A tyrosine in a helix, next to a leucine, is the most distinctive residue of this site on a putative regulatory protein from Streptomyces. Another helical stretch brings arginines, a serine and an isoleucine to the same surface, and loop residues complete it. The binder is a nanobody of 112 residues.

Target sequence: MSEDALTRTINGRLERQAVLYDNAKSLRFIITEPVLRWRIVQPQMMAAQLDRIVSISRLSHVDIRIVPLRVQQHDIANHAFVIRDDRMVTVETVHAEVVVTDPRDVSLYVDKFEGFERAALAGDEMRNLIESIRNDFLREQETG

Starting nanobody: EVQLVESGGGLVQAGGSLRLSCVASGIIVSKSLLAWYRQPPGNERDWVATIFKGDTSVADSVKGRFTVSRDNAKNTLYLQMNSLEPEDTATYYCWDIDNNIWGQGTLVTVSS

Predicted complex (target, then binder):
């Protein structure tokens, strides 16, 4: 039947730890650079969150890619979403979770994800960008 | 309360070996996302290795020389360091990634 589950997430929450513990699943994350810079906690906690992302990116079942600010983009993400096995999309809004299962609608999300995936930094380039942002936060703590 | 305590550091000559230990409490090592980091003198912390269940990954600079393992009965994470080089001199930390808890570190000095 199904051997592997594939979950593709754009700008979703990595703090949802349960999926990381199922290393039989393939997890693909795209994060846009503004999300990494959006400070909802103090600079040292921002730096810790960024270090965590780098560490998670080293797991063999996890692929993390970053869409950088410096490169012109030809699409917008609109909102965060999670695609599960190319059959279901979930969107967490302020008031509710929206579930999309119509194959035509799901394919729109898949196409959008793949477009961003091709444009995003991966591997060491991705980690170098995250570490640069983390170091910016650490410098704020030193001068603050 | 999660607590990590590193030990096993010391002075060793280049080419030598050392095994670091990270004894954990408040978590189950075999079910946790854990990492080894090191901080060379005057530099930032560098990633060394990550372990989650049977999935391990090591930095290219130590691949083939360092190995991560664990002892579930002792709830302990290990870092076996072989063929040590002066560039491996650093304070080594274990890190519980999900809880964001670091140990106090253990100093490794590799003399030439």

All structures and outcomes here are computed predictions, and none has been checked by experiment. Numbering runs sequentially along each chain, with no antibody scheme.

At the start, the nanobody's CDR1 touches target Leu59, CDR2 meets Leu20, Tyr21 and Ser60, and CDR3 reaches Gln17, Tyr21 and the stretch from Ala48 to Ser55. Framework residue Trp47 rests against target Arg58. Each step makes one or more swaps in the current lead, the best design so far.

## Step 1: N100M

Binder Asn100, in CDR3, lies against target Ala48 and is swapped for methionine. With N100M made, predicted binding to the target is probably little changed.

The longer side chain reaches target Gln49 and Arg52 as well as Ala48, and contacts appear elsewhere, including a backbone hydrogen bond from binder Ile97 to target Arg52. Extra contacts do not necessarily make a better design, and Asn100 stays.

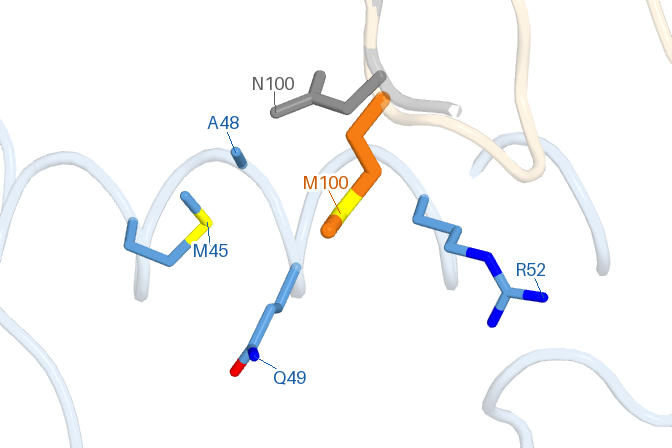
N100M near target Met45, Ala48, Gln49 and Arg52, with the old side chain gray, the new one orange and target residues blue. The close-ups each come from a single predicted structure, whose polar contacts are dashed; the description keeps to bonds found in a majority of the models.

## Step 2: N100R

The same Asn100, beside target Ala48, becomes arginine. The predicted call on N100R: worse.

The variant cannot be placed reliably, so its contacts are unknown. A positive charge may be unwelcome so near target Arg52, which would fit the tolerance of long but neutral methionine. The starting design remains the current lead.

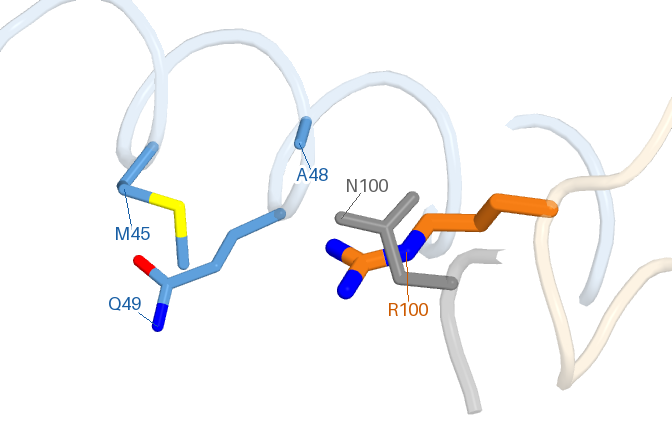
N100R with target Met45, Ala48 and Gln49.

## Step 3: D55F, S57D and I97Y

In the binder's CDR2, Asp55 hydrogen-bonds to target Ser60, including its backbone, and Ser57 grazes target Arg58. In CDR3, Ile97 rests on target Arg52 and Ser55. In the D55F, S57D and I97Y variant, the modelled bond with the target is far weaker than in the current lead.

No dependable arrangement emerges. Phenylalanine cannot make aspartate's side-chain hydrogen bonds, and tyrosine may crowd the helix, but the effects cannot be separated. All three swaps are dropped.

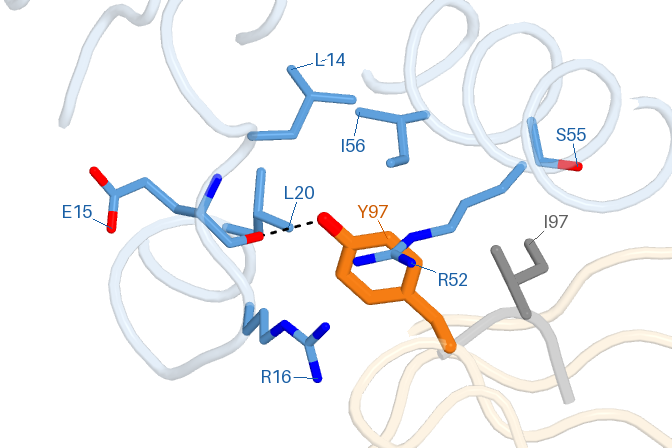
I97Y among target residues including Leu20, Arg52, Ser55 and Ile56.

## Step 4: F52T

Binder Phe52, in CDR2, lays its ring against target Leu20 and Tyr21 and is swapped for threonine. Quick pass on F52T: it seems to hurt predicted binding.

The new geometry is uncertain, but a small, partly polar side chain probably cannot cover this hydrophobic patch as the ring does. Phe52 stays.

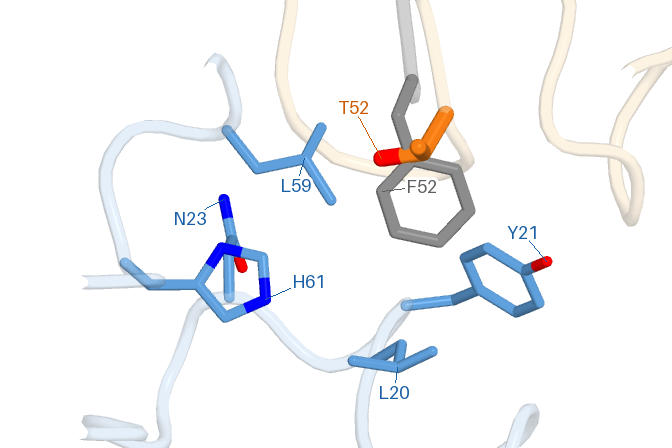
F52T with target Leu20, Tyr21, Asn23, Leu59 and His61.

## Step 5: K31A, F52W and K53N

These binder positions gather around target Tyr21. Lys31 in CDR1 brushes it, Phe52 covers it along with target Leu20, and Lys53 in CDR2 hydrogen-bonds to its backbone. It seems from the prediction that the K31A, F52W and K53N variant binds far less strongly than the current lead.

There is no trustworthy structure to inspect. Tryptophan may be too bulky here, although this step cannot assign blame to any one swap. None is kept.

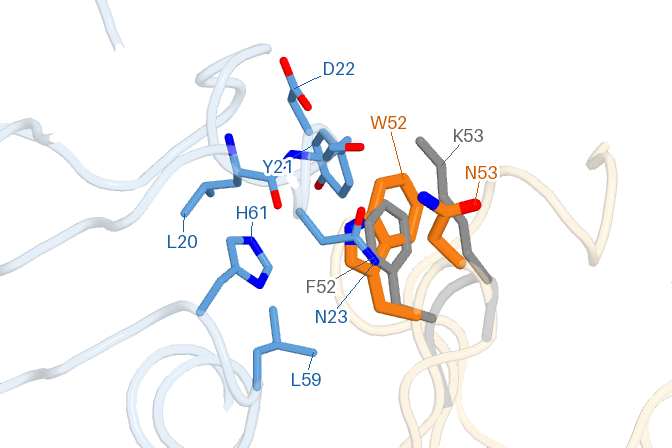
F52W and K53N beside target Leu20, Tyr21, Asp22, Asn23, Leu59 and His61.

## Step 6: I97V

Binder Ile97, against target Arg52 and Ser55, is shortened by one carbon to valine. If I97V is made, binding to the target is expected to improve.

Val97 touches the same residues, so the contacts do not explain the gain. The smaller branched side chain may simply sit more easily against the helix. This variant becomes the current lead.

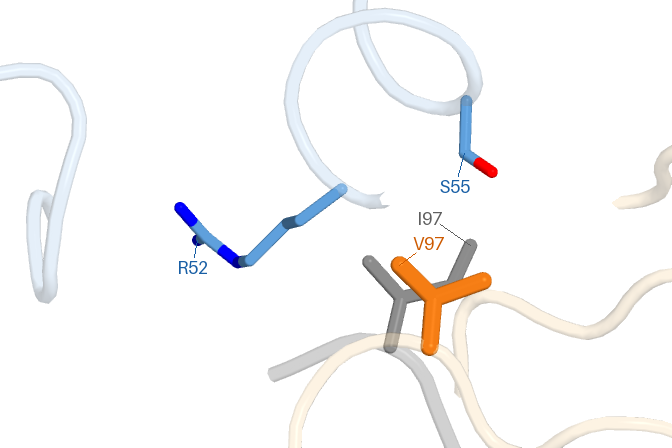
I97V with target Arg52 and Ser55.

## Step 7: L33I, S57G and D98Y

In the current lead, CDR1 Leu33 touches target Ser55, and binder Ser57 only skims target Arg58. Asp98 in CDR3 hydrogen-bonds to target Tyr21 and forms a salt bridge with target Arg52. The computed call on L33I, S57G and D98Y: far worse.

Ile33 shifts to target Tyr21 and Leu59, Gly57 stays marginal, and Tyr98 lies against target Glu15. Binder Tyr37 gains a hydrogen bond to target Ser55, and binder Phe52 reaches target His61. Possibly the aspartate's polar bonds are lost without a good replacement, though the other swaps could matter as much. The set is discarded.

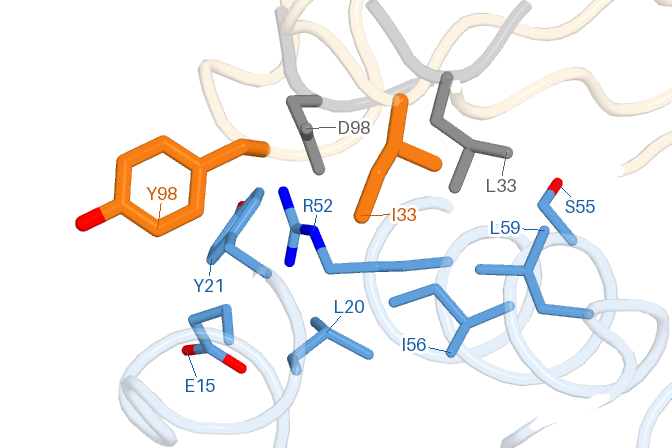
D98Y and L33I among target residues including Glu15, Tyr21, Arg52, Ser55 and Leu59.

## Step 8: L33F, K53N and D98F

Binder Leu33 again starts against target Ser55, Lys53 bonds to the backbone of target Tyr21, and Asp98 engages target Tyr21 and Arg52. In the L33F, K53N and D98F variant, the predicted bond with the target is stronger than in the current lead.

Phe33 spans target Ser55, Ile56 and Leu59, while Phe98 settles on target Gln17 and Leu20. Asn53 keeps the bond to the Tyr21 backbone and adds hydrogen bonds to target Asn23. The backbone of binder Lys31 now also bonds to Tyr21.

Better hydrophobic coverage and new hydrogen bonds plausibly outweigh the lost salt bridge, but no single swap can take the credit. All three are carried forward.

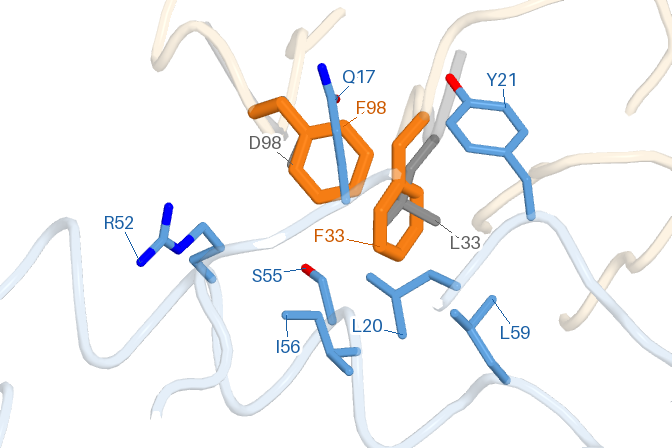
L33F and D98F among target residues including Gln17, Leu20, Ser55, Ile56 and Leu59.

## Step 9: S32F, F52V and W95N

Binder Ser32 in CDR1 makes glancing contact with target Tyr21. Phe52 now covers target Leu20, Tyr21 and Leu59, and Trp95 in CDR3 leans on target Asp51. Quick pass on S32F, F52V and W95N: together they seem to hurt modelled binding badly.

How this variant would sit is unresolved. It removes two interface rings and adds bulk where a serine was, and any of these changes could be costly. The current lead is unchanged.

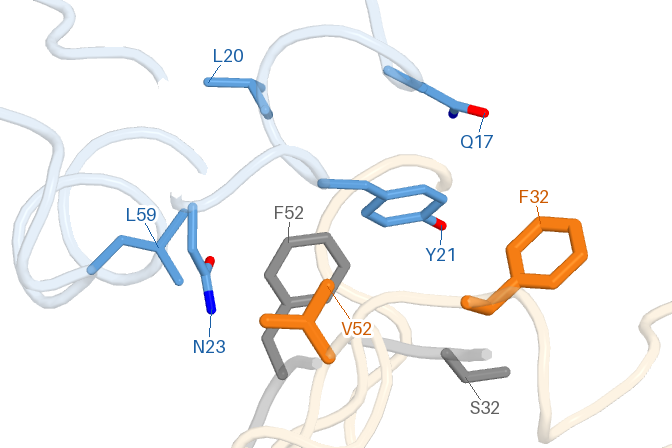
F52V and S32F with target Gln17, Leu20, Tyr21, Asn23 and Leu59.

## Step 10: T50E

Binder Thr50, in CDR2, hardly reaches target Arg58 and is swapped for glutamate. It seems that the T50E variant binds more strongly than the current lead, as modelled.

Glu50 forms a salt bridge with target Arg58, hydrogen-bonds to target Ser55 and lies along both. Binder Asp55 also gains contact with target Leu59. Glutamate likely supplies the reach and negative charge that threonine lacks, and T50E joins the current lead.

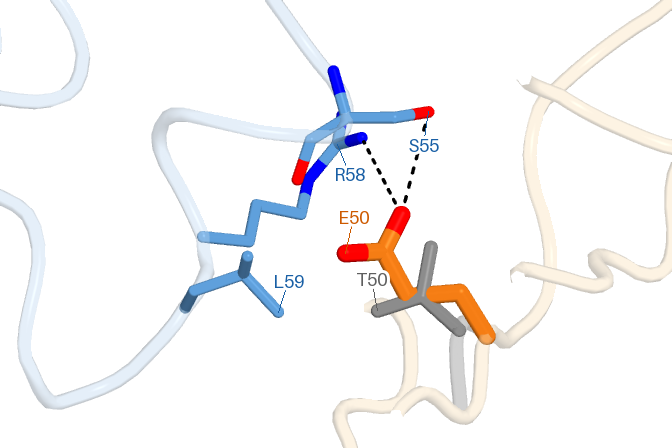
T50E with target Ser55, Arg58 and Leu59.

## Step 11: F52W

Binder Phe52, over target Leu20, Tyr21 and Leu59, becomes tryptophan, this time with no other swap. If F52W is made, binding is expected to be severely compromised.

Trp52 keeps those neighbors and adds a hydrogen bond to the backbone of target Leu20, while binder Asn53 presses against target Asn23. However, the backbone of binder Lys31 loses its bond to target Tyr21. The larger ring may disturb the surrounding fit. Since threonine also fares poorly, the space appears suited to phenylalanine, which stays.

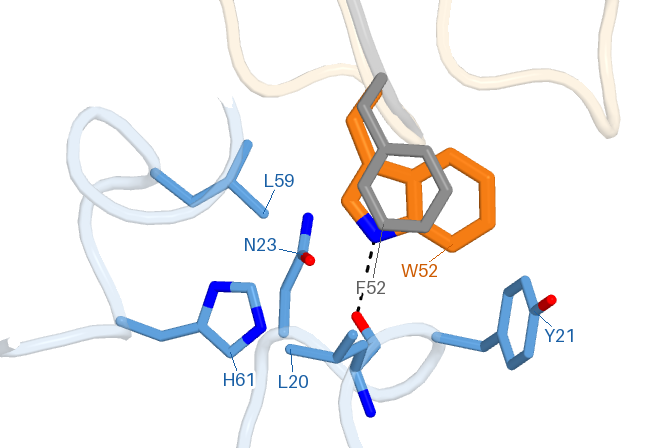
F52W with target Leu20, Tyr21, Asn23, Leu59 and His61.

## Step 12: F33N

Binder Phe33, lying across target Ser55, Ile56 and Leu59, is swapped for asparagine. The predicted call on F33N: far worse.

The variant has no reliable placement. A short polar amide is presumably a poor partner for isoleucine and leucine, and would leave them partly uncovered. Phe33 is retained.

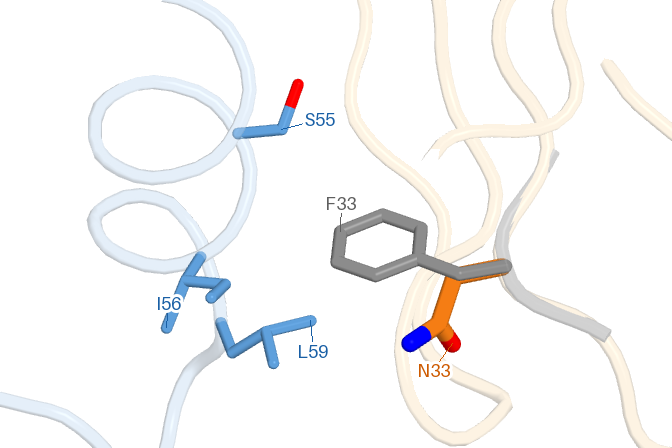
F33N, laid onto the earlier design's pose, with target Ser55, Ile56 and Leu59.

## Step 13: N53Q

Binder Asn53, hydrogen-bonded to target Asn23 and the Tyr21 backbone, is lengthened to glutamine. In the N53Q variant, the computed bond with the target is about as strong as in the current lead.

Gln53 gives up the Asn23 bonds but keeps the one to the Tyr21 backbone, and both it and binder Phe98 now rest against that tyrosine. Either this compensates or the Asn23 bonds contribute little. Asn53 stays.

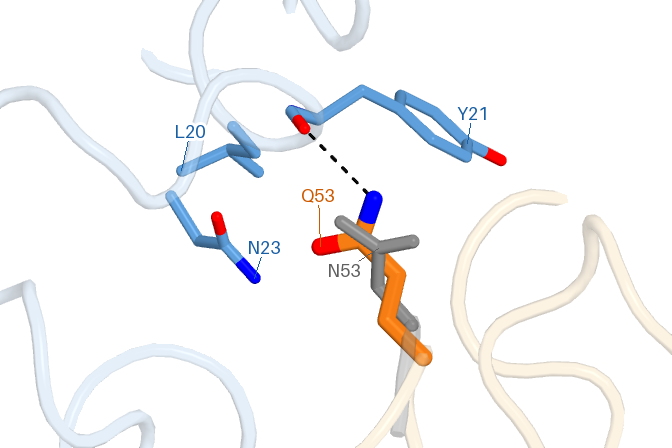
N53Q with target Leu20, Tyr21 and Asn23.

## Step 14: F98L

Binder Phe98, on target Gln17 and Leu20, becomes leucine. Quick pass on F98L: it seems to hurt predicted binding a great deal.

Leu98 has the same partners. Elsewhere, binder Trp95 gains contact with target Arg52 and binder Asp55 loses contact with target Leu59, which hardly explains so large a drop. A broad, flat ring may fill this space better than a branched chain. Phe98 is kept.

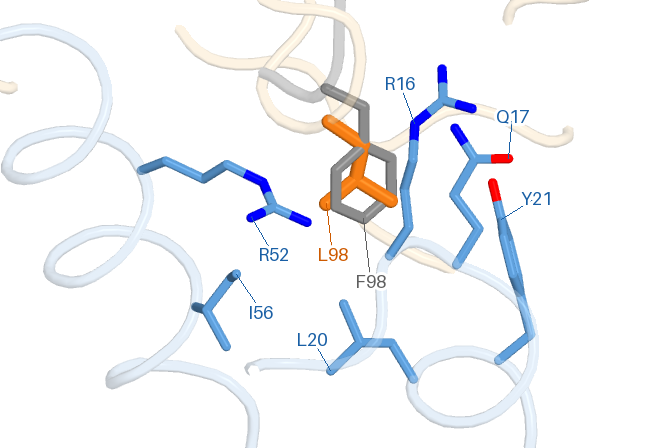
F98L among target residues including Gln17, Leu20, Tyr21 and Arg52.

## Step 15: K31Y

Binder Lys31, whose backbone hydrogen-bonds to target Tyr21, is swapped for tyrosine. It seems that the K31Y variant, as computed, binds far less strongly than the current lead.

The new complex is too uncertain to read, and a backbone bond does not explain why the side chain matters. The ring might crowd Tyr21 or reshape CDR1. Lys31 stays.

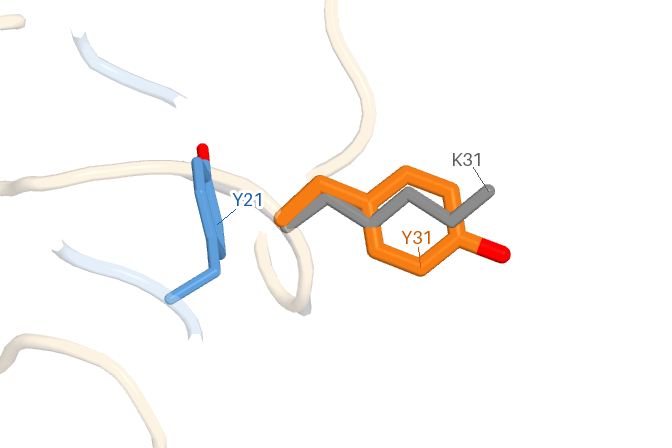
K31Y, laid onto the earlier design's pose, beside target Tyr21.

## The resulting design

The best design overall carries L33F, T50E, K53N, I97V and D98F, and its predicted binding is far better than that of the start.

Final nanobody: EVQLVESGGGLVQAGGSLRLSCVASGIIVSKSFLAWYRQPPGNERDWVAEIFNGDTSVADSVKGRFTVSRDNAKNTLYLQMNSLEPEDTATYYCWDVFNNIWGQGTLVTVSS

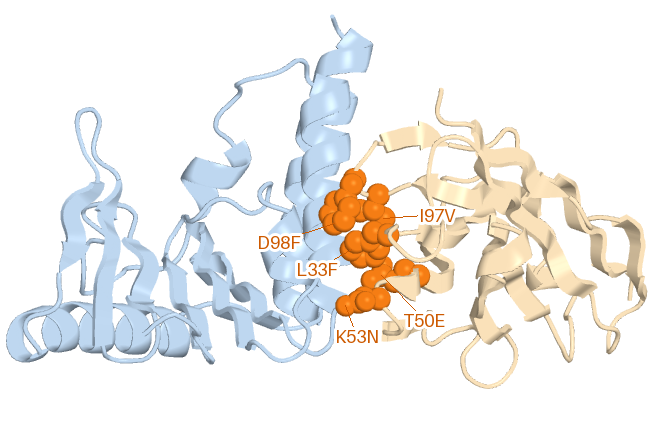
The whole final complex, with the target pale blue, the binder pale orange and the side chains that differ from the start as orange spheres.

## What this target wants from a binder

The final interface is modelled with confidence, and the predictions favor phenylalanines over its hydrophobic parts. Binder Phe33 covers target Ser55, Ile56 and Leu59, Phe52 covers target Leu20, Tyr21 and Leu59, and Phe98 covers target Gln17 and Leu20. Beside these rings, they favor glutamate at binder position 50 to pair with target Arg58 and Ser55, and valine over isoleucine at 97. Either asparagine or glutamine at 53 can bond to the target's Tyr21 backbone.

Binder Trp47, Asp55 and Trp95 complete the interface at target Arg58, Ser60 and Asp51 respectively, though none is varied alone.

The predictions argue against threonine or tryptophan at binder position 52, asparagine at 33, leucine at 98, tyrosine at 31 and arginine at 100. Overall, they favor side chains matched in size, shape and charge to their patch of the target over those that merely touch more of it.